# Editing a helical minibinder against a bacterial periplasmic membrane protein

The target was a bacterial periplasmic membrane protein, and the sequence used may represent a single domain of it.

Target sequence: MGDYPIIRFEDQLSWEKWLDINHQVSSVVRLQLAKKNSGLITLSYAEALDSALCYGWIDSRKEAYDDQLWIQRFGPRGPNSIWSVVNKEKVELLIRNGRMKPSGLKEIERAKQDGRWDAAYEPQSRAAVPEDLEQEFKRVPAAKEFFDTLDSQNRYAILFRIQTAKKPETRTKRIHQFVDMLVRQEKIYPGNKKT

The binder was an 85-residue minibinder with two helices joined by a loop.

Starting binder sequence: GVAETEIEIDQVEKPMEDIEGIFNFFMAGFDKFLKDKKLSKKNRKTAKKNKRLTTEDYKDAMEHYQKMKDKLEKQLKKEKEKEAQ

Predicted complex (target, then binder):
Amino acid sequence: MGDYPIIRFEDQLSWEKWLDINHQVSSVVRLQLAKKNSGLITLSYAEALDSALCYGWIDSRKEAYDDQLWIQRFGPRGPNSIWSVVNKEKVELLIRNGRMKPSGLKEIERAKQDGRWDAAYEPQSRAAVPEDLEQEFKRVPAAKEFFDTLDSQNRYAILFRIQTAKKPETRTKRIHQFVDMLVRQEKIYPGNKKT
Amino acid sequence: GVAETEIEIDQVEKPMEDIEGIFNFFMAGFDKFLKDKKLSKKNRKTAKKNKRLTTEDYKDAMEHYQKMKDKLEKQLKKEKEKEAQ
């Protein structure tokens, strides 16, 4: 068990100054962040993550602290650190805005070289139609037509089953199976009455 | 090192927790759907099949992440042993 230091920053600038000095020599820090409507002024979570990504750092576990503050752990990415699609989008924006640092760029390059970048996961809360399913919808417009009539529960159930297919051949097979299902106007949660 | 590996483990746990939460939502949905007395025999059979298939897909995804987590935990144990020397 490591008792990593607890630190509070008032703003993003002070957090970035700390990172600039410490990102290569420090391990994990536990940032105190103000809860909404606490009356305290601290670095926000979004600001903390953006600056961490610039230096090749990432958030991990949250911790409870008290009724005004919570704790978010931040530390350096390692060679096996996985990526989310959300964080890929964030670092692409940070690069475009000129904010990325050399250490952050090195982590991106490492992830691209070893396949972790292409294997990035999509959080379910952002369930969107992936590119390969969109390509099948263009090929089979009747499936898209019926897909667009589905309620959110049926849509997300299809997307969940596609996302959880980790092998490419399994994913392709499942996409084709769902396109066929949609052409037949069938649903994962079928109704008792007319479609 | 230890700190990096701890972060990596926490990061694997994020998609595992996300998938588990959504899976539980779908399972509650199937259970509620299957309690509907108006559900036809055909639709009940289809919903039961889809519940089973959704469960199988969930288990496969979780096994994928669990294997990653197990490897990292073994690495962490070795790294902590080195620090104690």

The site on the target was broad. One part comprised strand residues Ile58 to Arg61 and a loop running from Arg77 to Ile82. Another comprised a helix bearing Tyr156, Phe160 and Arg161, together with a loop near the C terminus containing Ile188, Tyr189 and Pro190. The binder's first helix spanned both parts, passing target Tyr121 and Gln124 on the way, while its second helix mainly met the latter part.

All structures here were computed rather than measured, so every effect on binding should be read as a prediction from those models. Each trial made one edit to the template, meaning the best design up to that point, and was compared with it.

Trial 1. Glu8Lys, in the binder's first helix, was predicted to be tolerated. The glutamate had rested against target Gly78, Asn80 and Ser81 and formed a hydrogen bond with the Asn80 backbone, whereas the lysine found no lasting partner. Elsewhere, binder Lys14 lost its salt bridge to target Asp59, and binder Asp10 gained one to target Arg73. The glutamate's contacts thus appeared dispensable, or replaceable by adjustments along the helix. The starting design remained the template.

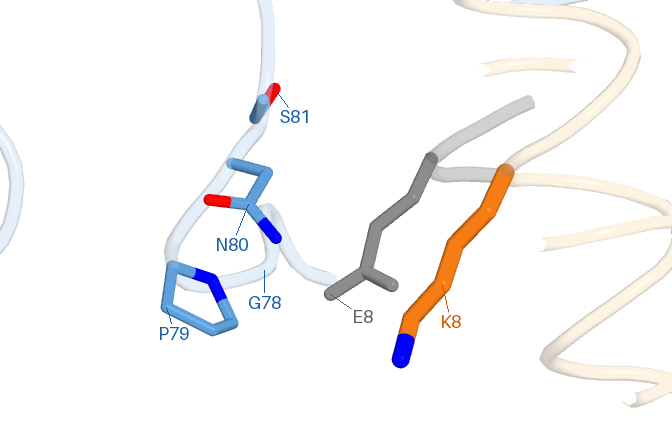
Glu8Lys is shown with the old side chain in gray, the new one in orange, and target Gly78, Pro79, Asn80 and Ser81 in blue. These views use one predicted model apiece and draw its polar contacts as dashes; a bond that most other predictions lack is treated as absent in the text.

Trial 2. With Glu8Gln at the same position, the design was expected to bind about as well as the template. Glutamine has nearly the shape of glutamate but no charge. It preserved the contacts with the target loop and added a hydrogen bond to the backbone of target Ser81, while binder Leu72 lost touch with target Asn80. The extra hydrogen bond brought no evident net benefit, and the edit was not kept.

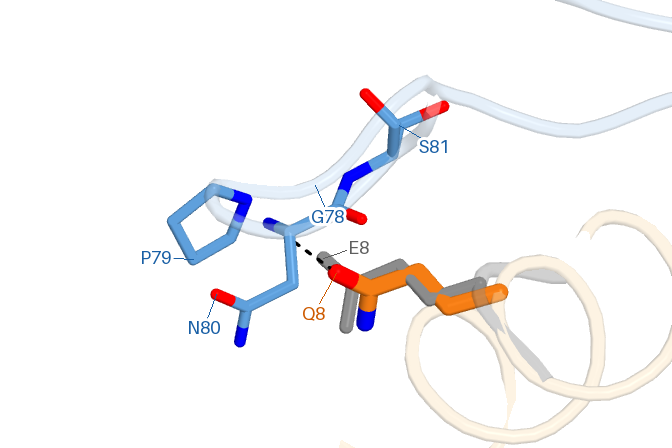
Glu8Gln is shown beside target Gly78, Pro79, Asn80 and Ser81.

Trial 3. Lys14Arg, in the first helix, left predicted binding essentially unchanged. Both side chains formed a salt bridge with target Asp59 and lay against target Ser60, although the backbone hydrogen bond moved from Asp59 to Ser60. Binder Val12 also lost contact with target Ile82. Either positive residue seemed able to serve the target's aspartate, and the template retained lysine.

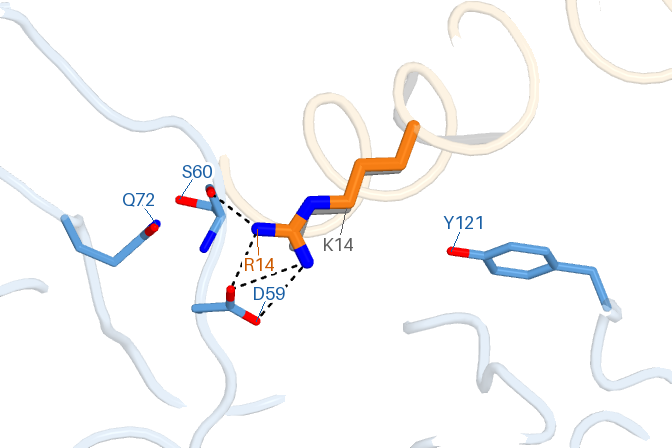
Lys14Arg is shown with target Asp59, Ser60, Gln72 and Tyr121.

Trial 4. Asn43Asp, near the start of the second helix, was predicted to be advantageous. The asparagine had touched target Pro190 and formed a hydrogen bond with the backbone of target Gly191. The aspartate kept only the proline contact, so the contacts did not explain the gain. Possibly a negative charge suited the target's lysine-rich C-terminal tail, or steadied the beginning of the binder's own helix. The edit was carried into the template.

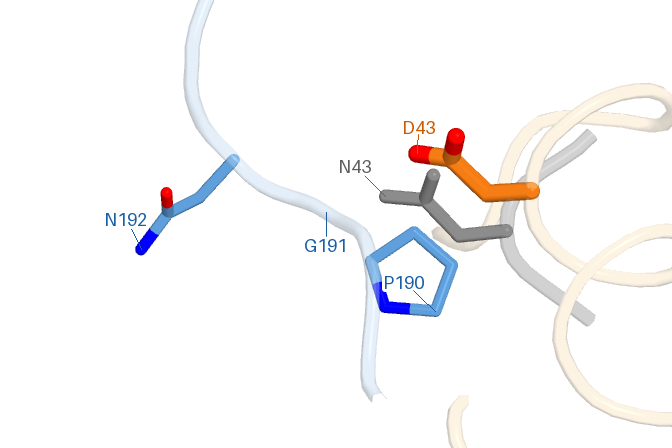
Asn43Asp is shown next to target Pro190, Gly191 and Asn192.

Trial 5. Phe33Leu, late in the first helix, was predicted neither to stabilize nor to destabilize the complex. Leucine met target Tyr189 and Pro190 just as phenylalanine had, and binder Ala47 also came into contact with that proline. This suggested that a nonpolar side chain could cover the patch without an aromatic ring. Phe33 stayed in the template.

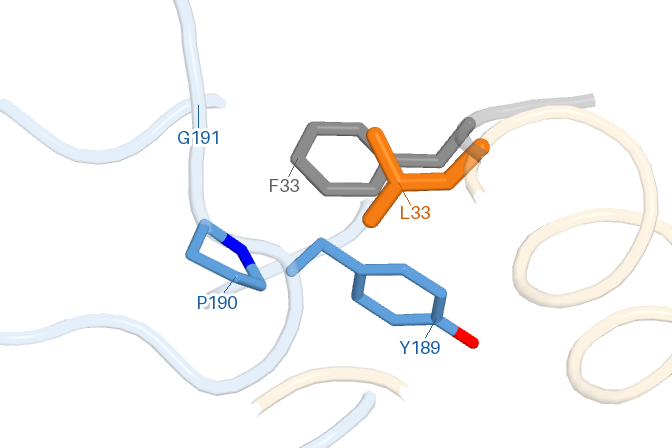
Phe33Leu is shown with target Tyr189, Pro190 and Gly191.

Trial 6. The design carrying Ile22Ala, midway along the first helix, was predicted to bind more tightly. Despite its smaller size, alanine still reached target Gln124 and Phe160, and binder Lys14 gained a hydrogen bond to the backbone of target Ser60. Removing the branched side chain may have let the helix settle more comfortably against the target. Alanine also favors helical structure more than isoleucine does, which could have contributed. Ile22Ala joined Asn43Asp in the template.

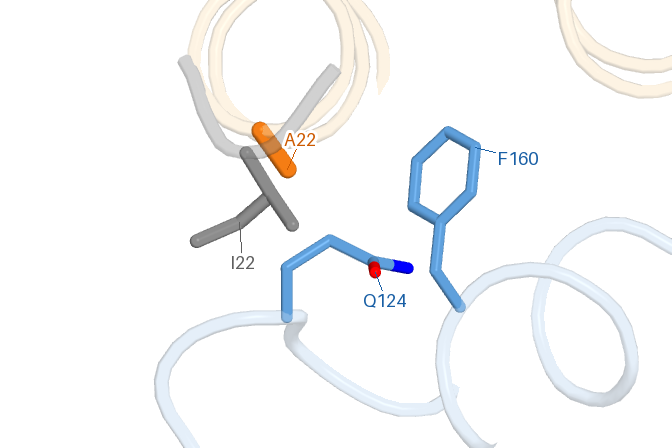
Ile22Ala is shown beside target Gln124 and Phe160.

Trial 7. Glu8Leu, in the first helix, was predicted to be damaging. Of the glutamate's target partners, leucine touched only Asn80, and it could not make the backbone hydrogen bond. Nearby, binder Gln11 switched its hydrogen bond from target Asp59 to Ser81, while binder Ile7 and Val12 lost contact with target Ser60 and Ile82, respectively. Lysine had given up the glutamate's contacts without penalty, so their loss alone was an unlikely cause. More plausibly, this spot beside a polar loop suited polar side chains better than a hydrophobic one. The edit was discarded.

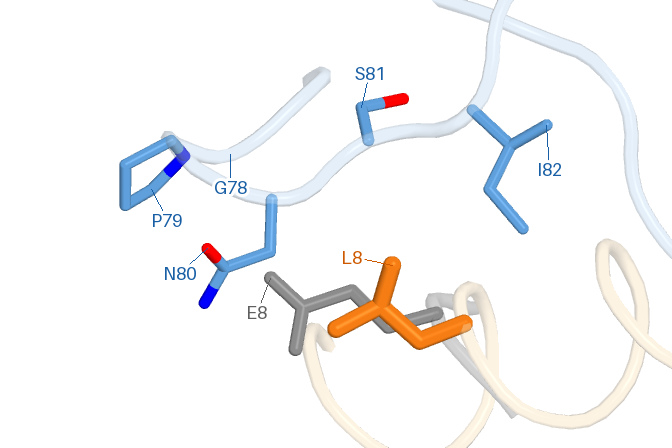
Glu8Leu is shown along target residues Gly78 to Ile82.

Trial 8. For Leu53Lys, in the second helix, the prediction was little change in binding. Leucine had leaned on target Arg161, whereas lysine only grazed it, and the hydrogen bond from binder Lys14 to the target Ser60 backbone disappeared. Like charges might have repelled, but a flexible lysine can probably turn its tip toward solvent here. The template was unchanged.

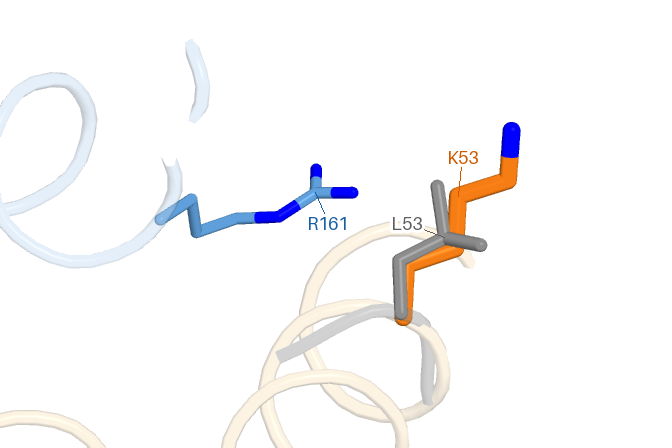
Leu53Lys is shown near target Arg161.

Trial 9. Asp10Ser, in the first helix, was predicted to be tolerated. The aspartate had made a hydrogen bond to target Ser60 and a salt bridge to target Arg61, while the serine merely touched Ser60. Binder Val12 and Lys14 lost contacts too. However, binder Glu13 formed a new salt bridge with target Arg61, so a neighbor one helical turn away may have compensated for the missing charge. The template kept Asp10.

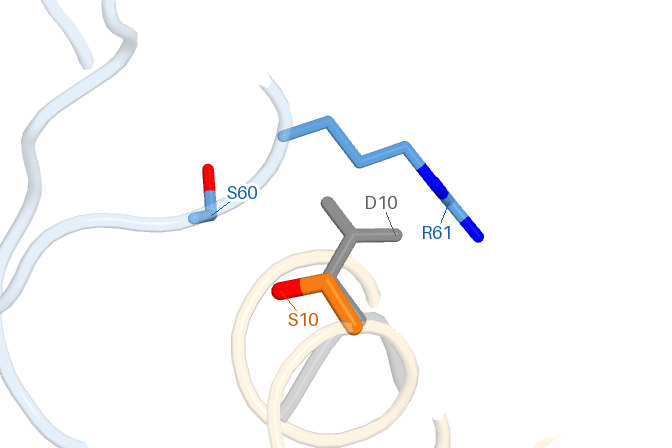
Asp10Ser is shown with target Ser60 and Arg61.

Trial 10. Leu53Ala, in the second helix, gave a design expected to be a comparable binder. The short alanine made only marginal contact with target Arg161, against which the leucine had rested, and other contacts held. Together with the lysine result, this implied that the leucine contributed little despite lying at the interface. The edit was not adopted.

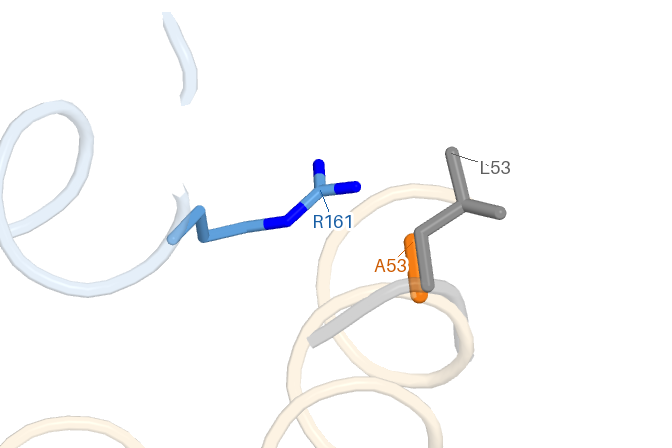
Leu53Ala is shown beside target Arg161.

Trial 11. Glu83Ala, near the binder's C terminus, was predicted to be neutral. The glutamate had only brushed target Met1, and the alanine had no persistent contact. Binder Lys14 lost its hydrogen bond to the target Ser60 backbone, again without apparent cost. Position 83 was probably too peripheral for its charge to matter, and the template stayed as it was.

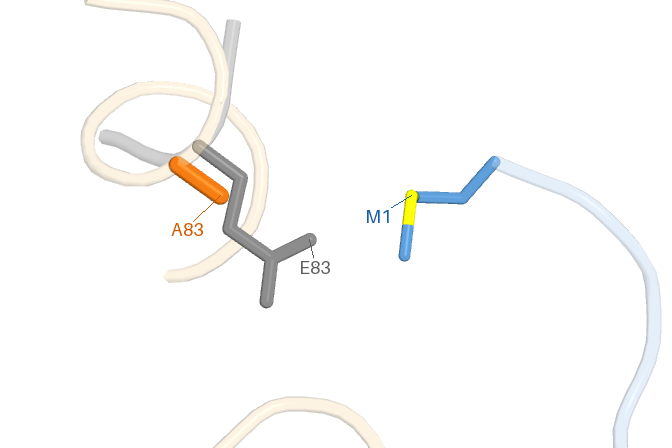
Glu83Ala is shown with target Met1.

Trial 12. Phe26Leu, in the first helix, was predicted to stabilize the complex. Leucine preserved the contacts with target Tyr156, Ala157 and Phe160, as well as the hydrogen bond from the binder backbone to target Tyr189. In addition, binder Ala22 reached target Tyr156, and binder Asp18 gained hydrogen bonds to the side chain and backbone of target Ser125. A smaller hydrophobic residue may have filled the same patch while allowing the preceding helical turns to approach more closely. The edit became part of the template.

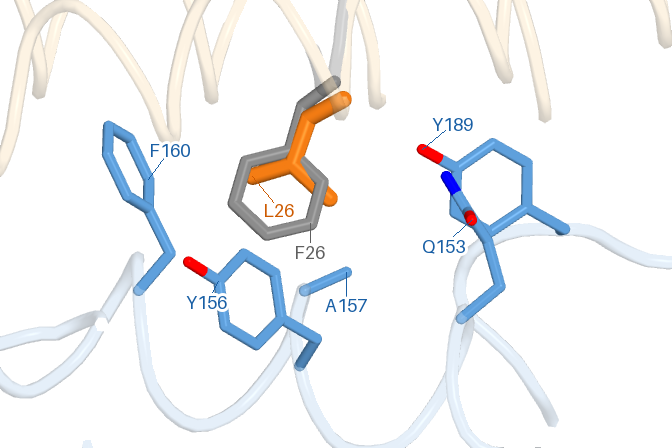
Phe26Leu is shown among target Gln153, Tyr156, Ala157, Phe160 and Tyr189.

Trial 13. With Lys80Arg, late in the second helix, predicted binding stayed about the same. Neither side chain held a consistent contact with the target. The exchange preserved the positive charge and presumably altered little that the target could sense. It was not carried forward.

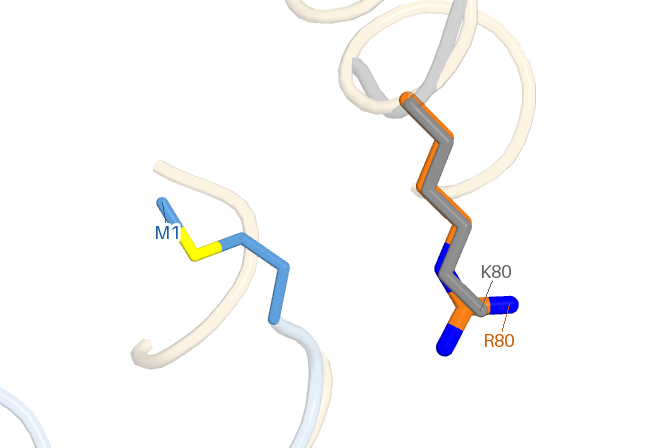
Lys80Arg is shown with target Met1.

Trial 14. The design carrying Val12Glu, in the first helix, was predicted to bind far more weakly. Valine had made a hydrophobic contact with target Ile82, but glutamate found no stable partner, and the binder shifted on the target. Binder Ala3 came away from target Tyr4 and Ser27, and binder Ile7 from target Val28. The valine's contact had vanished harmlessly in trials 3 and 9, so the likelier problem was the introduction of a longer, charged side chain beside a nonpolar surface. The template retained Val12.

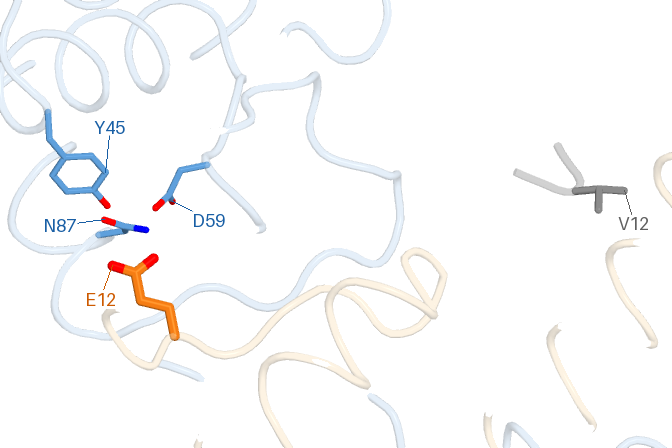
Val12Glu is shown with the old binder laid onto the new pose, alongside target Tyr45, Asp59 and Asn87.

Trial 15. Ala3Ser, at the beginning of the first helix, was predicted to be tolerated. Alanine had touched target Tyr4 and Ser27, and serine kept only the tyrosine contact, with no hydrogen bond to the target from its hydroxyl. This edge of the interface seemed to accept either small residue. Alanine remained in the template.

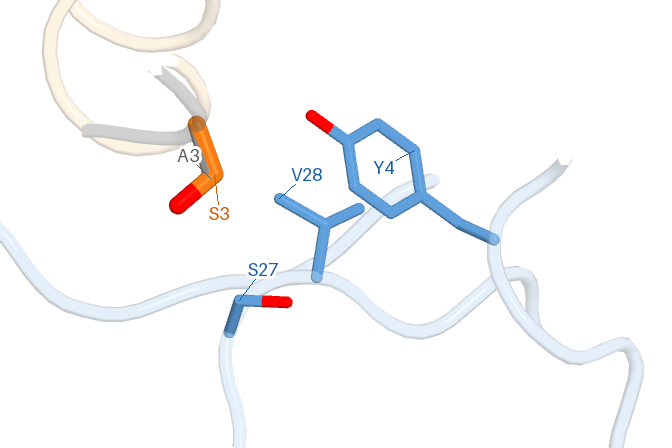
Ala3Ser is shown near target Tyr4, Ser27 and Val28.

Trial 16. Thr54Glu, in the second helix, gave a design expected to be a weaker binder. Threonine had touched only target Phe160, whereas glutamate also reached target Arg161 and Tyr189 and formed a hydrogen bond with the tyrosine. Meanwhile, the backbone of binder Leu26 lost its own hydrogen bond to that tyrosine, and binder Phe30 and Tyr58 parted from target Ile188 and Phe160, respectively. The glutamate apparently gained contacts at its neighbors' expense, and partly burying its charge among aromatic rings may have added to the cost. The edit was dropped.

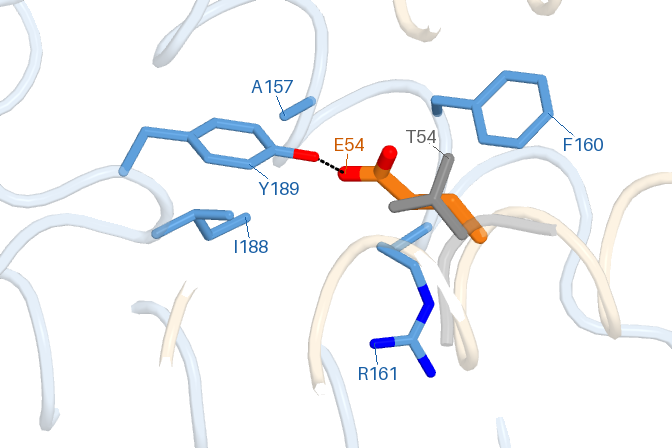
Thr54Glu is shown among target Ala157, Phe160, Arg161, Ile188 and Tyr189.

Trial 17. Phe23His, in the first helix, was predicted to make binding neither better nor worse. Histidine lay against target Phe160 as phenylalanine had, with no changes elsewhere. A smaller, more polar ring seemed sufficient for this contact, and the template kept Phe23.

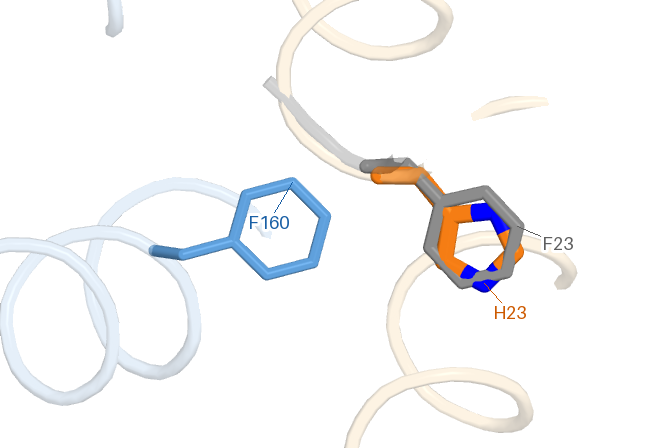
Phe23His is shown beside target Phe160.

The best design overall was the template established in trial 12, combining Ile22Ala, Phe26Leu and Asn43Asp. It was predicted to bind far better than the starting design, and its interface was modeled with confidence.

Final binder sequence: GVAETEIEIDQVEKPMEDIEGAFNFLMAGFDKFLKDKKLSKKDRKTAKKNKRLTTEDYKDAMEHYQKMKDKLEKQLKKEKEKEAQ

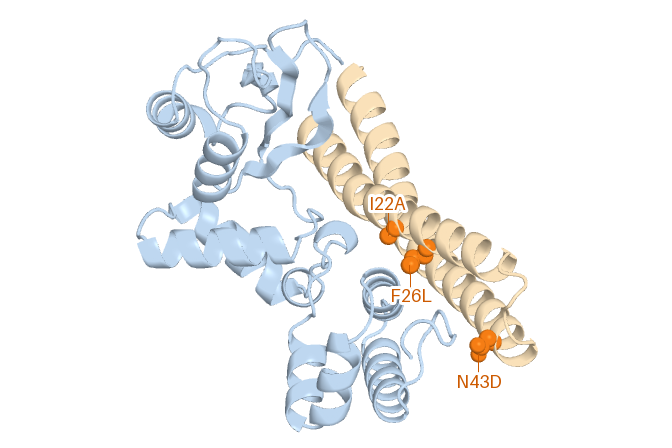
The whole final complex is shown with the target in pale blue, the binder in pale orange, and the side chains from Ile22Ala, Phe26Leu and Asn43Asp as orange spheres.

For this target, the predictions favored a compact, largely nonpolar binder face against target Tyr156, Ala157 and Phe160. Alanine at binder position 22 and leucine at 26 were preferred to the larger originals, with Ile19, a ring at 23 and Thr54 also meeting target Phe160. Binder Phe30 and either phenylalanine or leucine at 33 covered target Ile188 to Pro190, and aspartate was preferred to asparagine at nearby position 43, for uncertain reasons.

Polar contacts flanked this face in the models. Binder Asp18 bonded to target Gln124 and Ser125, and binder Asp57 paired with target Arg161 and Arg174, although neither aspartate was varied. Toward the target's strands and adjoining loop, the predictions accepted lysine or arginine at binder position 14, an acid at 10 or 13 as the partner of target Arg61, and a polar residue at 8. The edits tried at binder positions 3, 53, 80 and 83 made little predicted difference. The choices to avoid, according to the predictions, were a hydrophobic leucine at 8, a long, charged glutamate at 54 and, above all, glutamate in place of the small nonpolar valine at 12.